# Substitutions in a minibinder against an RNase H type-1 domain-containing protein

The target is an RNase H type-1 domain-containing protein.

Target sequence: MKLTIQTDGGARGNPGPSGIGVVITDEKRTTIKEISEYIGKATNNQAEYIALIRGLEEAKKLGAFEVSIVMDSELIIKQLKGEYKVRDAKLAVLFVKAWNMLQSFSSYSVKHVLRAKNKRADELVNEAIDQKI

Starting binder sequence: SAEARRRLFDRLADRAAERFAREHGVEMYPEPDVPQPPPSPEPTEGELYTELLLRMLREEGLTEAASRFERHMERAQ

Computed backbone of the complex, before any changes:
Amino acid sequence: MKLTIQTDGGARGNPGPSGIGVVITDEKRTTIKEISEYIGKATNNQAEYIALIRGLEEAKKLGAFEVSIVMDSELIIKQLKGEYKVRDAKLAVLFVKAWNMLQSFSSYSVKHVLRAKNKRADELVNEAIDQKI
Amino acid sequence: SAEARRRLFDRLADRAAERFAREHGVEMYPEPDVPQPPPSPEPTEGELYTELLLRMLREEGLTEAASRFERHMERAQ
């Protein structure tokens, strides 16, 4: 089974109250799962990685063998591609967790998109934060 | 098994993070939100953490996983 995982994470302030949004779709672009979660205080980049990790956990739970990762963070996509270093140690911990999870799939791809192409995940982030604060 | 090795990798990554935080006094916040700067001659905190992890992976016999991870990191700017 191949799933597409669209994620977004964000903070109100950097660091600040943070949320994650995850949208999982099948090959027919049917939405299978949405996740909207408040994650407490984090930076924007930490929230982005936490959203990715949560999406990967859910895709495994759903039985995916192949995943396509879609994010509007160019930094994180380039870090996942091995093009950019992760300078901060705390962010590197999250990167390593995501990287190790990705190794468990038969194949994976990562793609950067503009925010306008990641709108539903962004909405889920804002819903999570707005309900909490 | 491959799944058991991945779980050990995760445990070692967590232990490496705890050890690094203790030795370097690293706190969760704040993180800059700017693009990464050009390469510098001194290692970043992220590089120090990943080198510690690589050593711990090899000590525990996860040499193939360590080599795959190291190869991935070697291409980064």

All structures and binding outcomes here are computed predictions, not laboratory measurements.

## 1. G46L/R75E

G46L/R75E is far inferior by the score to the starting design, which remains the running best. Binder G46, in helix 2, makes a backbone-to-backbone hydrogen bond with target R87, while R75 in helix 3 only grazes target K81, G82 and E83. The candidate cannot be placed reliably on the target. Leucine may crowd the close backbone approach that glycine allows, though the charge reversal could also contribute.

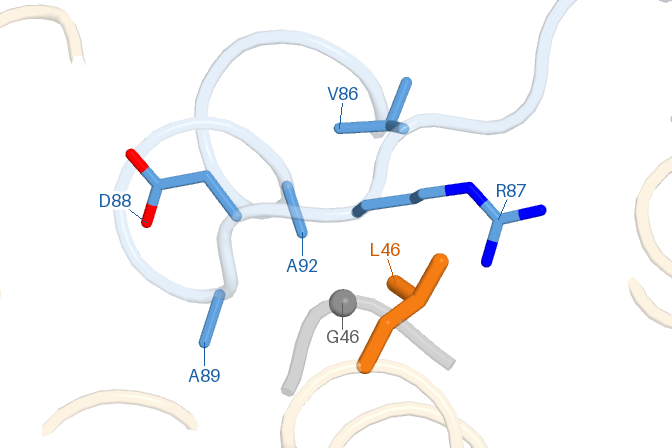
G46L, with the old residue gray, the new side chain orange, and target V86, R87, D88, A89 and A92 blue. Only one of the repeated predictions is pictured each time, with dashes for its possible hydrogen bonds; the text goes by what most predictions agree on, which may be fewer bonds.

## 2. Y49R/Q77N

Y49R/Q77N is expected to hurt badly. Binder Y49 in helix 2 rests against target A92 and V93, and the terminal Q77 pairs its backbone with those of target E83 and K85. No dependable binding mode remains. A charged arginine probably suits that nonpolar patch poorly, but its effect cannot be separated from that of Q77N.

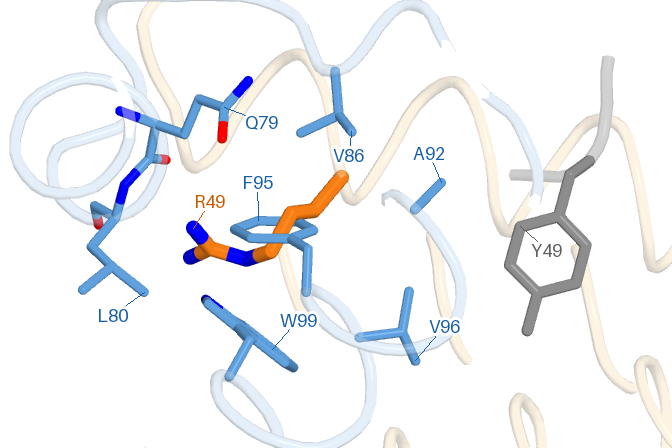
Y49R laid onto the earlier pose, with target residues including A92, F95, V96 and W99.

## 3. F69V

On its own, F69V is far inferior by the score. Binder F69 reaches from helix 3 to a hydrophobic helical surface formed by target F95, V96 and W99. With valine, the binder's placement becomes uncertain. The short, beta-branched side chain likely leaves this space underfilled, and it is also a poorer helix former.

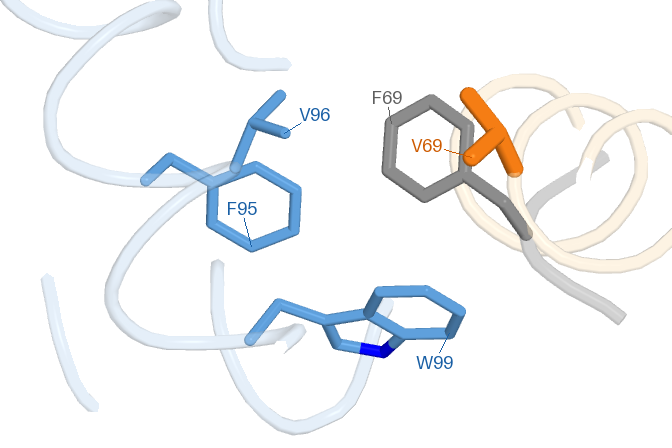
F69V beside target F95, V96 and W99.

## 4. M28Q/F69Q

The pair M28Q/F69Q is expected to hurt a great deal. Binder M28 lies in the long loop between helices 1 and 2, against target K90, while F69 covers target F95, V96 and W99. The candidate gives no trustworthy complex. Trading two hydrophobic side chains for amides plausibly spoils packing at either site or both.

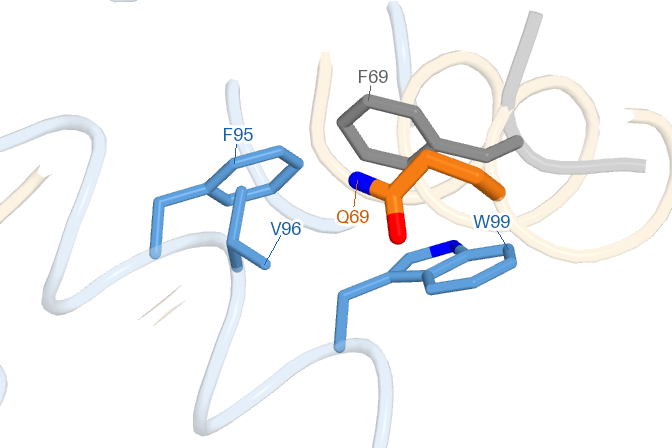
F69Q superimposed on the earlier pose, near target F95, V96 and W99.

## 5. D14K/F69H

By the score, D14K/F69H is far inferior to the running best. Binder D14 in helix 1 forms a salt bridge with target K97, so lysine would bring like charges together. Histidine keeps a ring at binder position 69 but is more polar than target F95, V96 and W99 seem to favor. Either could explain why the binder no longer docks convincingly.

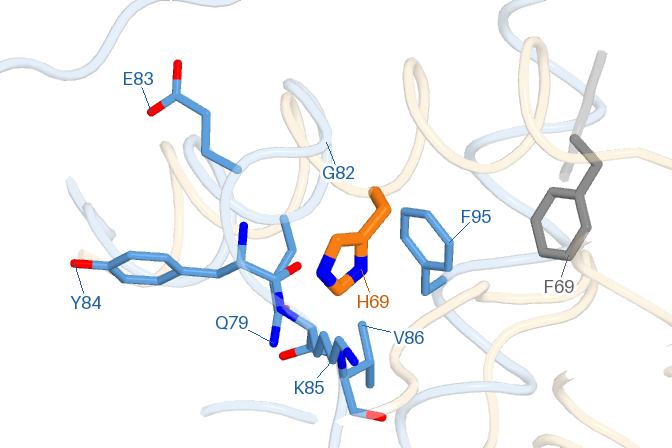
F69H laid onto the earlier pose, with target residues including Q79, Y84 and F95.

## 6. P37K

P37K is about level by the score and is not kept. In the binder loop, P37 leans on target R87. Lysine finds no lasting partner, and neighboring binder Q36 also loses its packing against R87, which suggests these particular contacts contribute little.

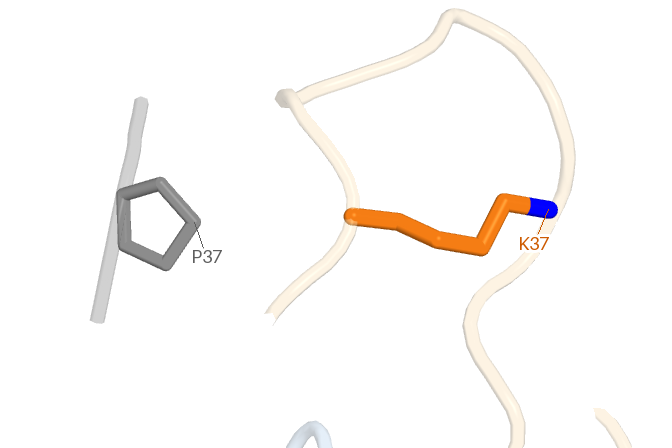
P37K with the old binder laid onto the new pose and no target residue near enough to draw.

## 7. E31G

E31G is far superior by the score and becomes the running best. In the binder loop, E31 only brushes target T43, Q46 and D88, and glycine has no persistent contact. Elsewhere, binder D10 trades a hydrogen bond to target N100 for a salt bridge with target K97, and binder R6 leaves target S104. Removing an acid near D88, or letting the loop bend more freely, may be the reason; the contacts alone hardly explain so large an effect.

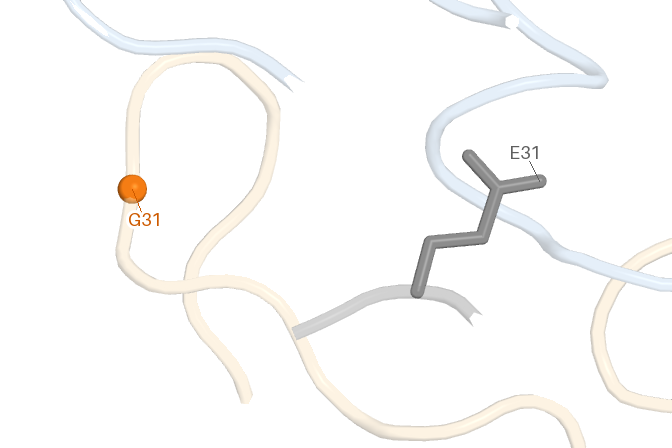
E31G with the old binder overlaid on the new pose and no target residue within drawing range.

## 8. D33M/R68F

Added to the E31G design, D33M/R68F is expected to hurt severely. Binder loop residue D33 sits against target T43, and R68 in helix 3 lies against target W99. The candidate has no reliable placement. Methionine may fit the polar surroundings poorly, or a rigid phenyl ring may fail to reproduce the packing of the flexible arginine.

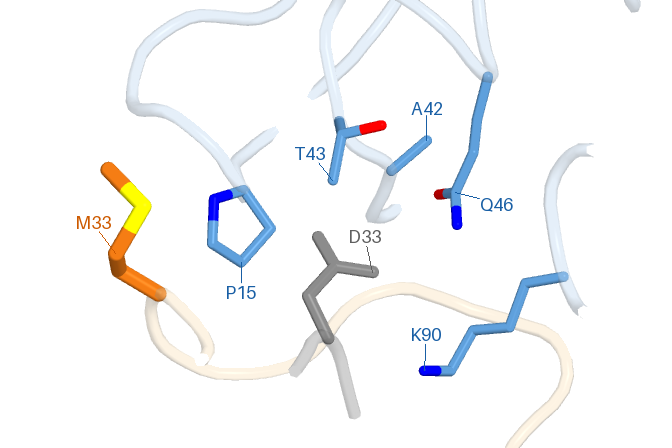
D33M laid onto the earlier pose, near target P15, A42, T43, Q46 and K90.

## 9. P35Y

The P35Y candidate is far inferior by the score. Neither proline nor tyrosine at this binder loop position engages the target consistently. Contacts are actually added elsewhere: binder R6 meets target S104, and binder D33 touches target N14 and hydrogen-bonds to the backbone of target N45. These do not explain the result; perhaps proline's rigidity helps shape the loop.

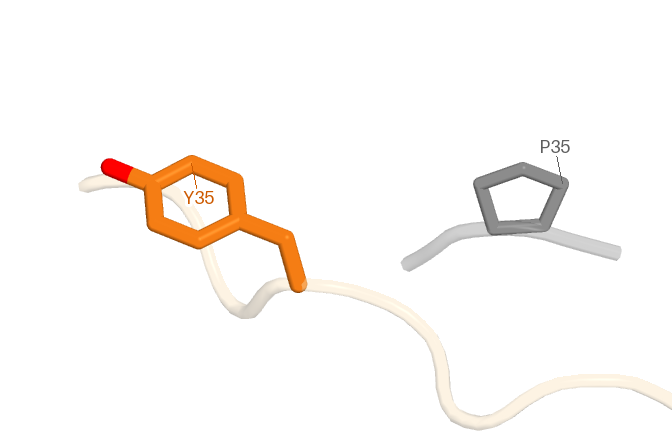
P35Y with the old binder laid onto the new pose and no target residue close enough to show.

## 10. P32Q/Y49H

Together, P32Q/Y49H are expected to hurt greatly. Binder P32 in the loop only skims target K90, whereas Y49 covers target A92 and V93. The modelled complex becomes unreliable. As with Y49R, a more polar residue may serve this patch badly, but neither candidate changes position 49 alone.

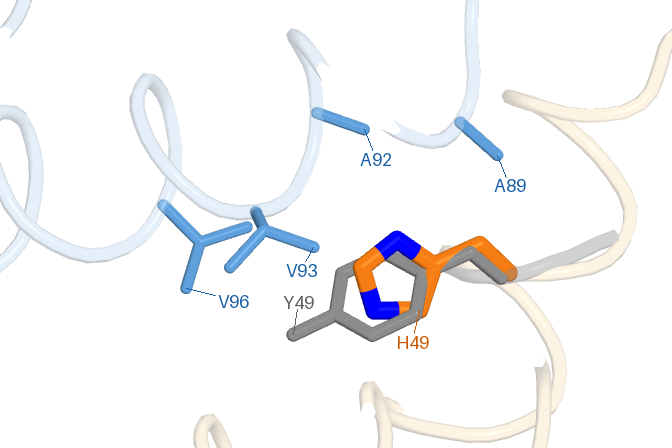
Y49H beside target A89, A92, V93 and V96.

## 11. T44S/F69L

T44S/F69L is superior by the score and joins E31G in the running best. In the binder loop, S44 still rests on target R87 but lacks threonine's hydrogen bond to its backbone. Binder L69 keeps target V96 and W99 while giving up F95.

Binder A13, P30 and D33 gain packing against target K97, K41 and N45, respectively. Meanwhile, binder F9 leaves target W99, binder E45 leaves target A89, and the D10 salt bridge disappears. Leucine is longer than valine and less polar than glutamine or histidine, which may be why it is tolerated, but the gain belongs to the pair.

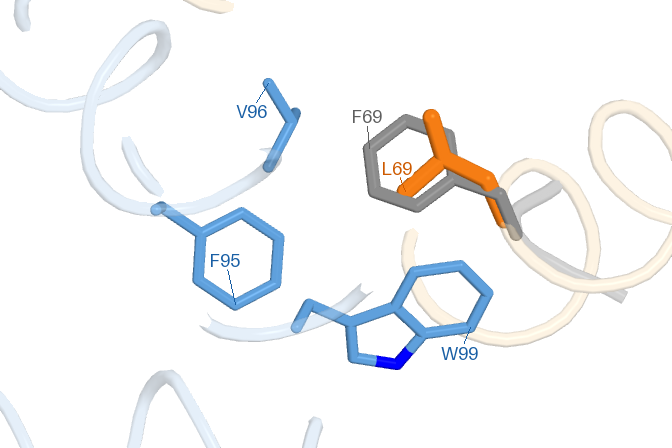
F69L beside target F95, V96 and W99.

## 12. E27S/E60D

E27S/E60D is expected to make little difference and is set aside. Binder loop position 27 just grazes target K90 with either side chain, and position 60 in helix 2 has no regular partner before or after. Binder D33 loses a hydrogen bond to target N45, at no evident net cost.

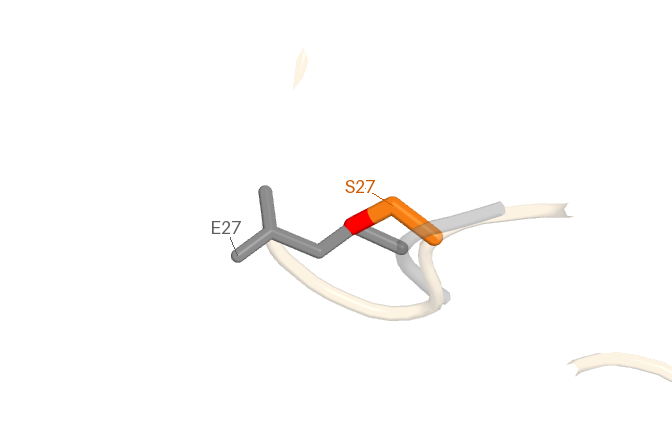
E27S, with no target residue near enough to draw.

## 13. E27S/Y29E

E27S/Y29E is expected to help, and both substitutions enter the running best. These binder loop positions touch target K90 only lightly, before and after. Binder D33 gains a hydrogen bond to the backbone of target N44, while binder Q36 leaves target R87. The loop may settle better, or glutamate may complement nearby target lysines. The neutral result of E27S/E60D points toward Y29E, without isolating it.

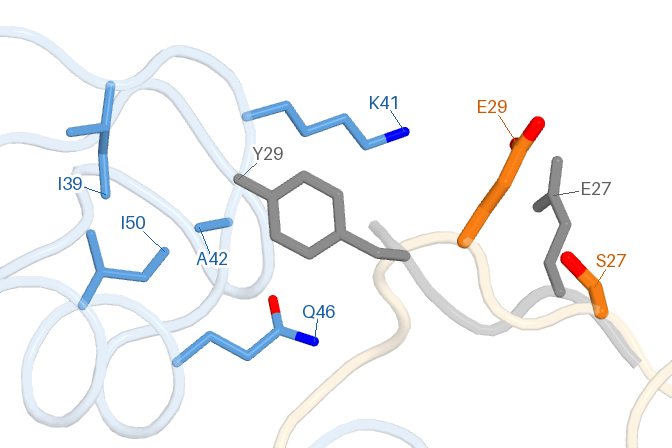
Y29E and E27S with target I39, K41, A42, Q46 and I50.

## 14. F9N/P32L

Against the updated running best, F9N/P32L is far inferior by the score. Binder F9 in helix 1 lies on target V96 and N100, and loop residue P32 now meets target N14. The candidate's position on the target is unresolved. Lost hydrophobic coverage, a looser loop, or both could be responsible.

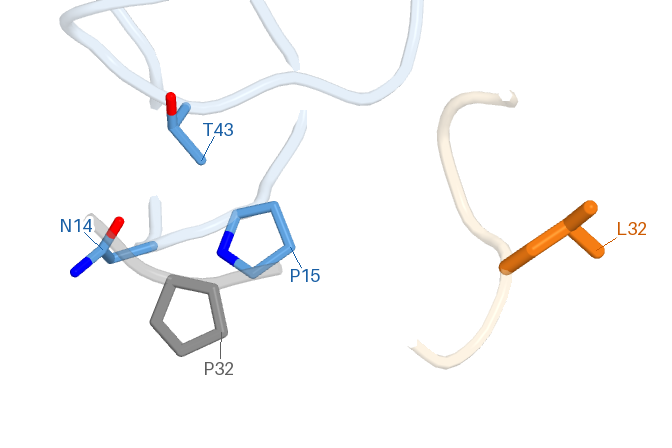
P32L superimposed on the earlier pose, near target N14, P15 and T43.

## 15. F20I

F20I roughly ties by the score, so the running best stands. Binder F20 in helix 1 reaches target A89, whereas isoleucine holds no steady contact, and binder P30 also slips off target A42. Both contacts appear dispensable in this background.

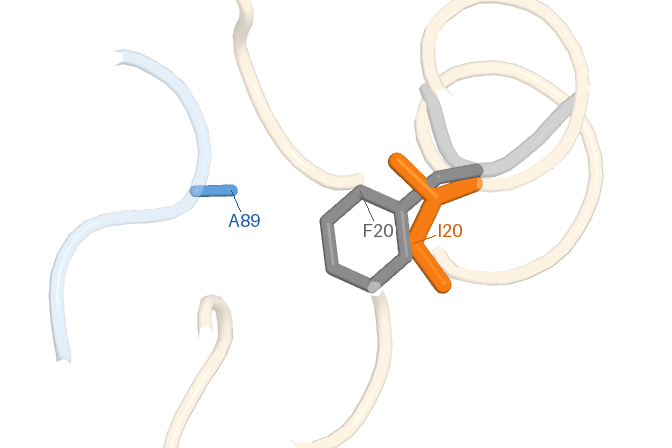
F20I beside target A89.

## 16. F9Q

F9Q is expected to hurt and is not kept. In binder helix 1, glutamine retains the contact with target N100 but loses target V96. Binder Y49 and L69 lose V96 too, suggesting that the phenyl ring supports a hydrophobic cluster shared by all three binder helices.

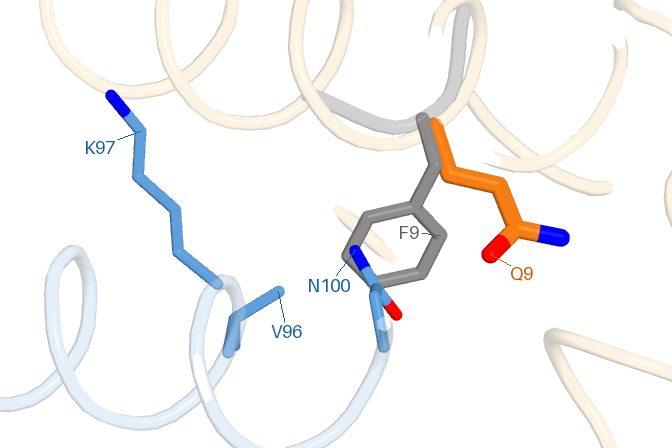
F9Q beside target V96, K97 and N100.

## The overall best and what the target favors

The best design carries E27S/Y29E/E31G/T44S/F69L. It is far superior to the start by the score, and its interface is predicted with confidence.

Final binder sequence: SAEARRRLFDRLADRAAERFAREHGVSMEPGPDVPQPPPSPEPSEGELYTELLLRMLREEGLTEAASRLERHMERAQ

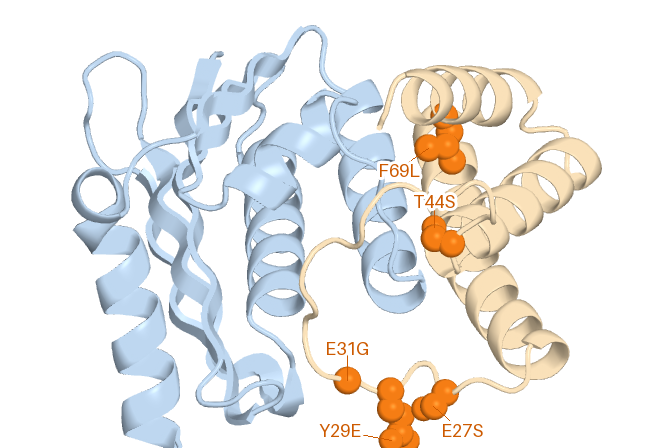
The whole final complex, with the target pale blue, the binder pale orange and side chains that differ from the start as orange spheres.

The predictions favor hydrophobic coverage of the target helix bearing A92, V93, F95, V96 and W99. Binder F9, Y49 and leucine or phenylalanine at 69 supply it, supported by A17, L53 and M73. Avoid valine at 69 and glutamine at 9, each unfavorable alone. Other polar replacements at 9, 49 and 69 also fare badly, though only tested in pairs.

Along target G82 to R87, the modelled interface uses backbone hydrogen bonds from binder G46, A76 and Q77, so bulk at 46 looks risky. Acids suit binder positions 14 and 47, with D14 pairing with target K97, and E47 with target K85 and R87.

In the binder's long loop, the predictions favor glycine over glutamate at 31 and proline over tyrosine at 35. The best design also keeps a small polar D33, hydrogen-bonded to target T43, N44 and N45. Binder positions 20 and 37 look more forgiving, at least toward the substitutions tried.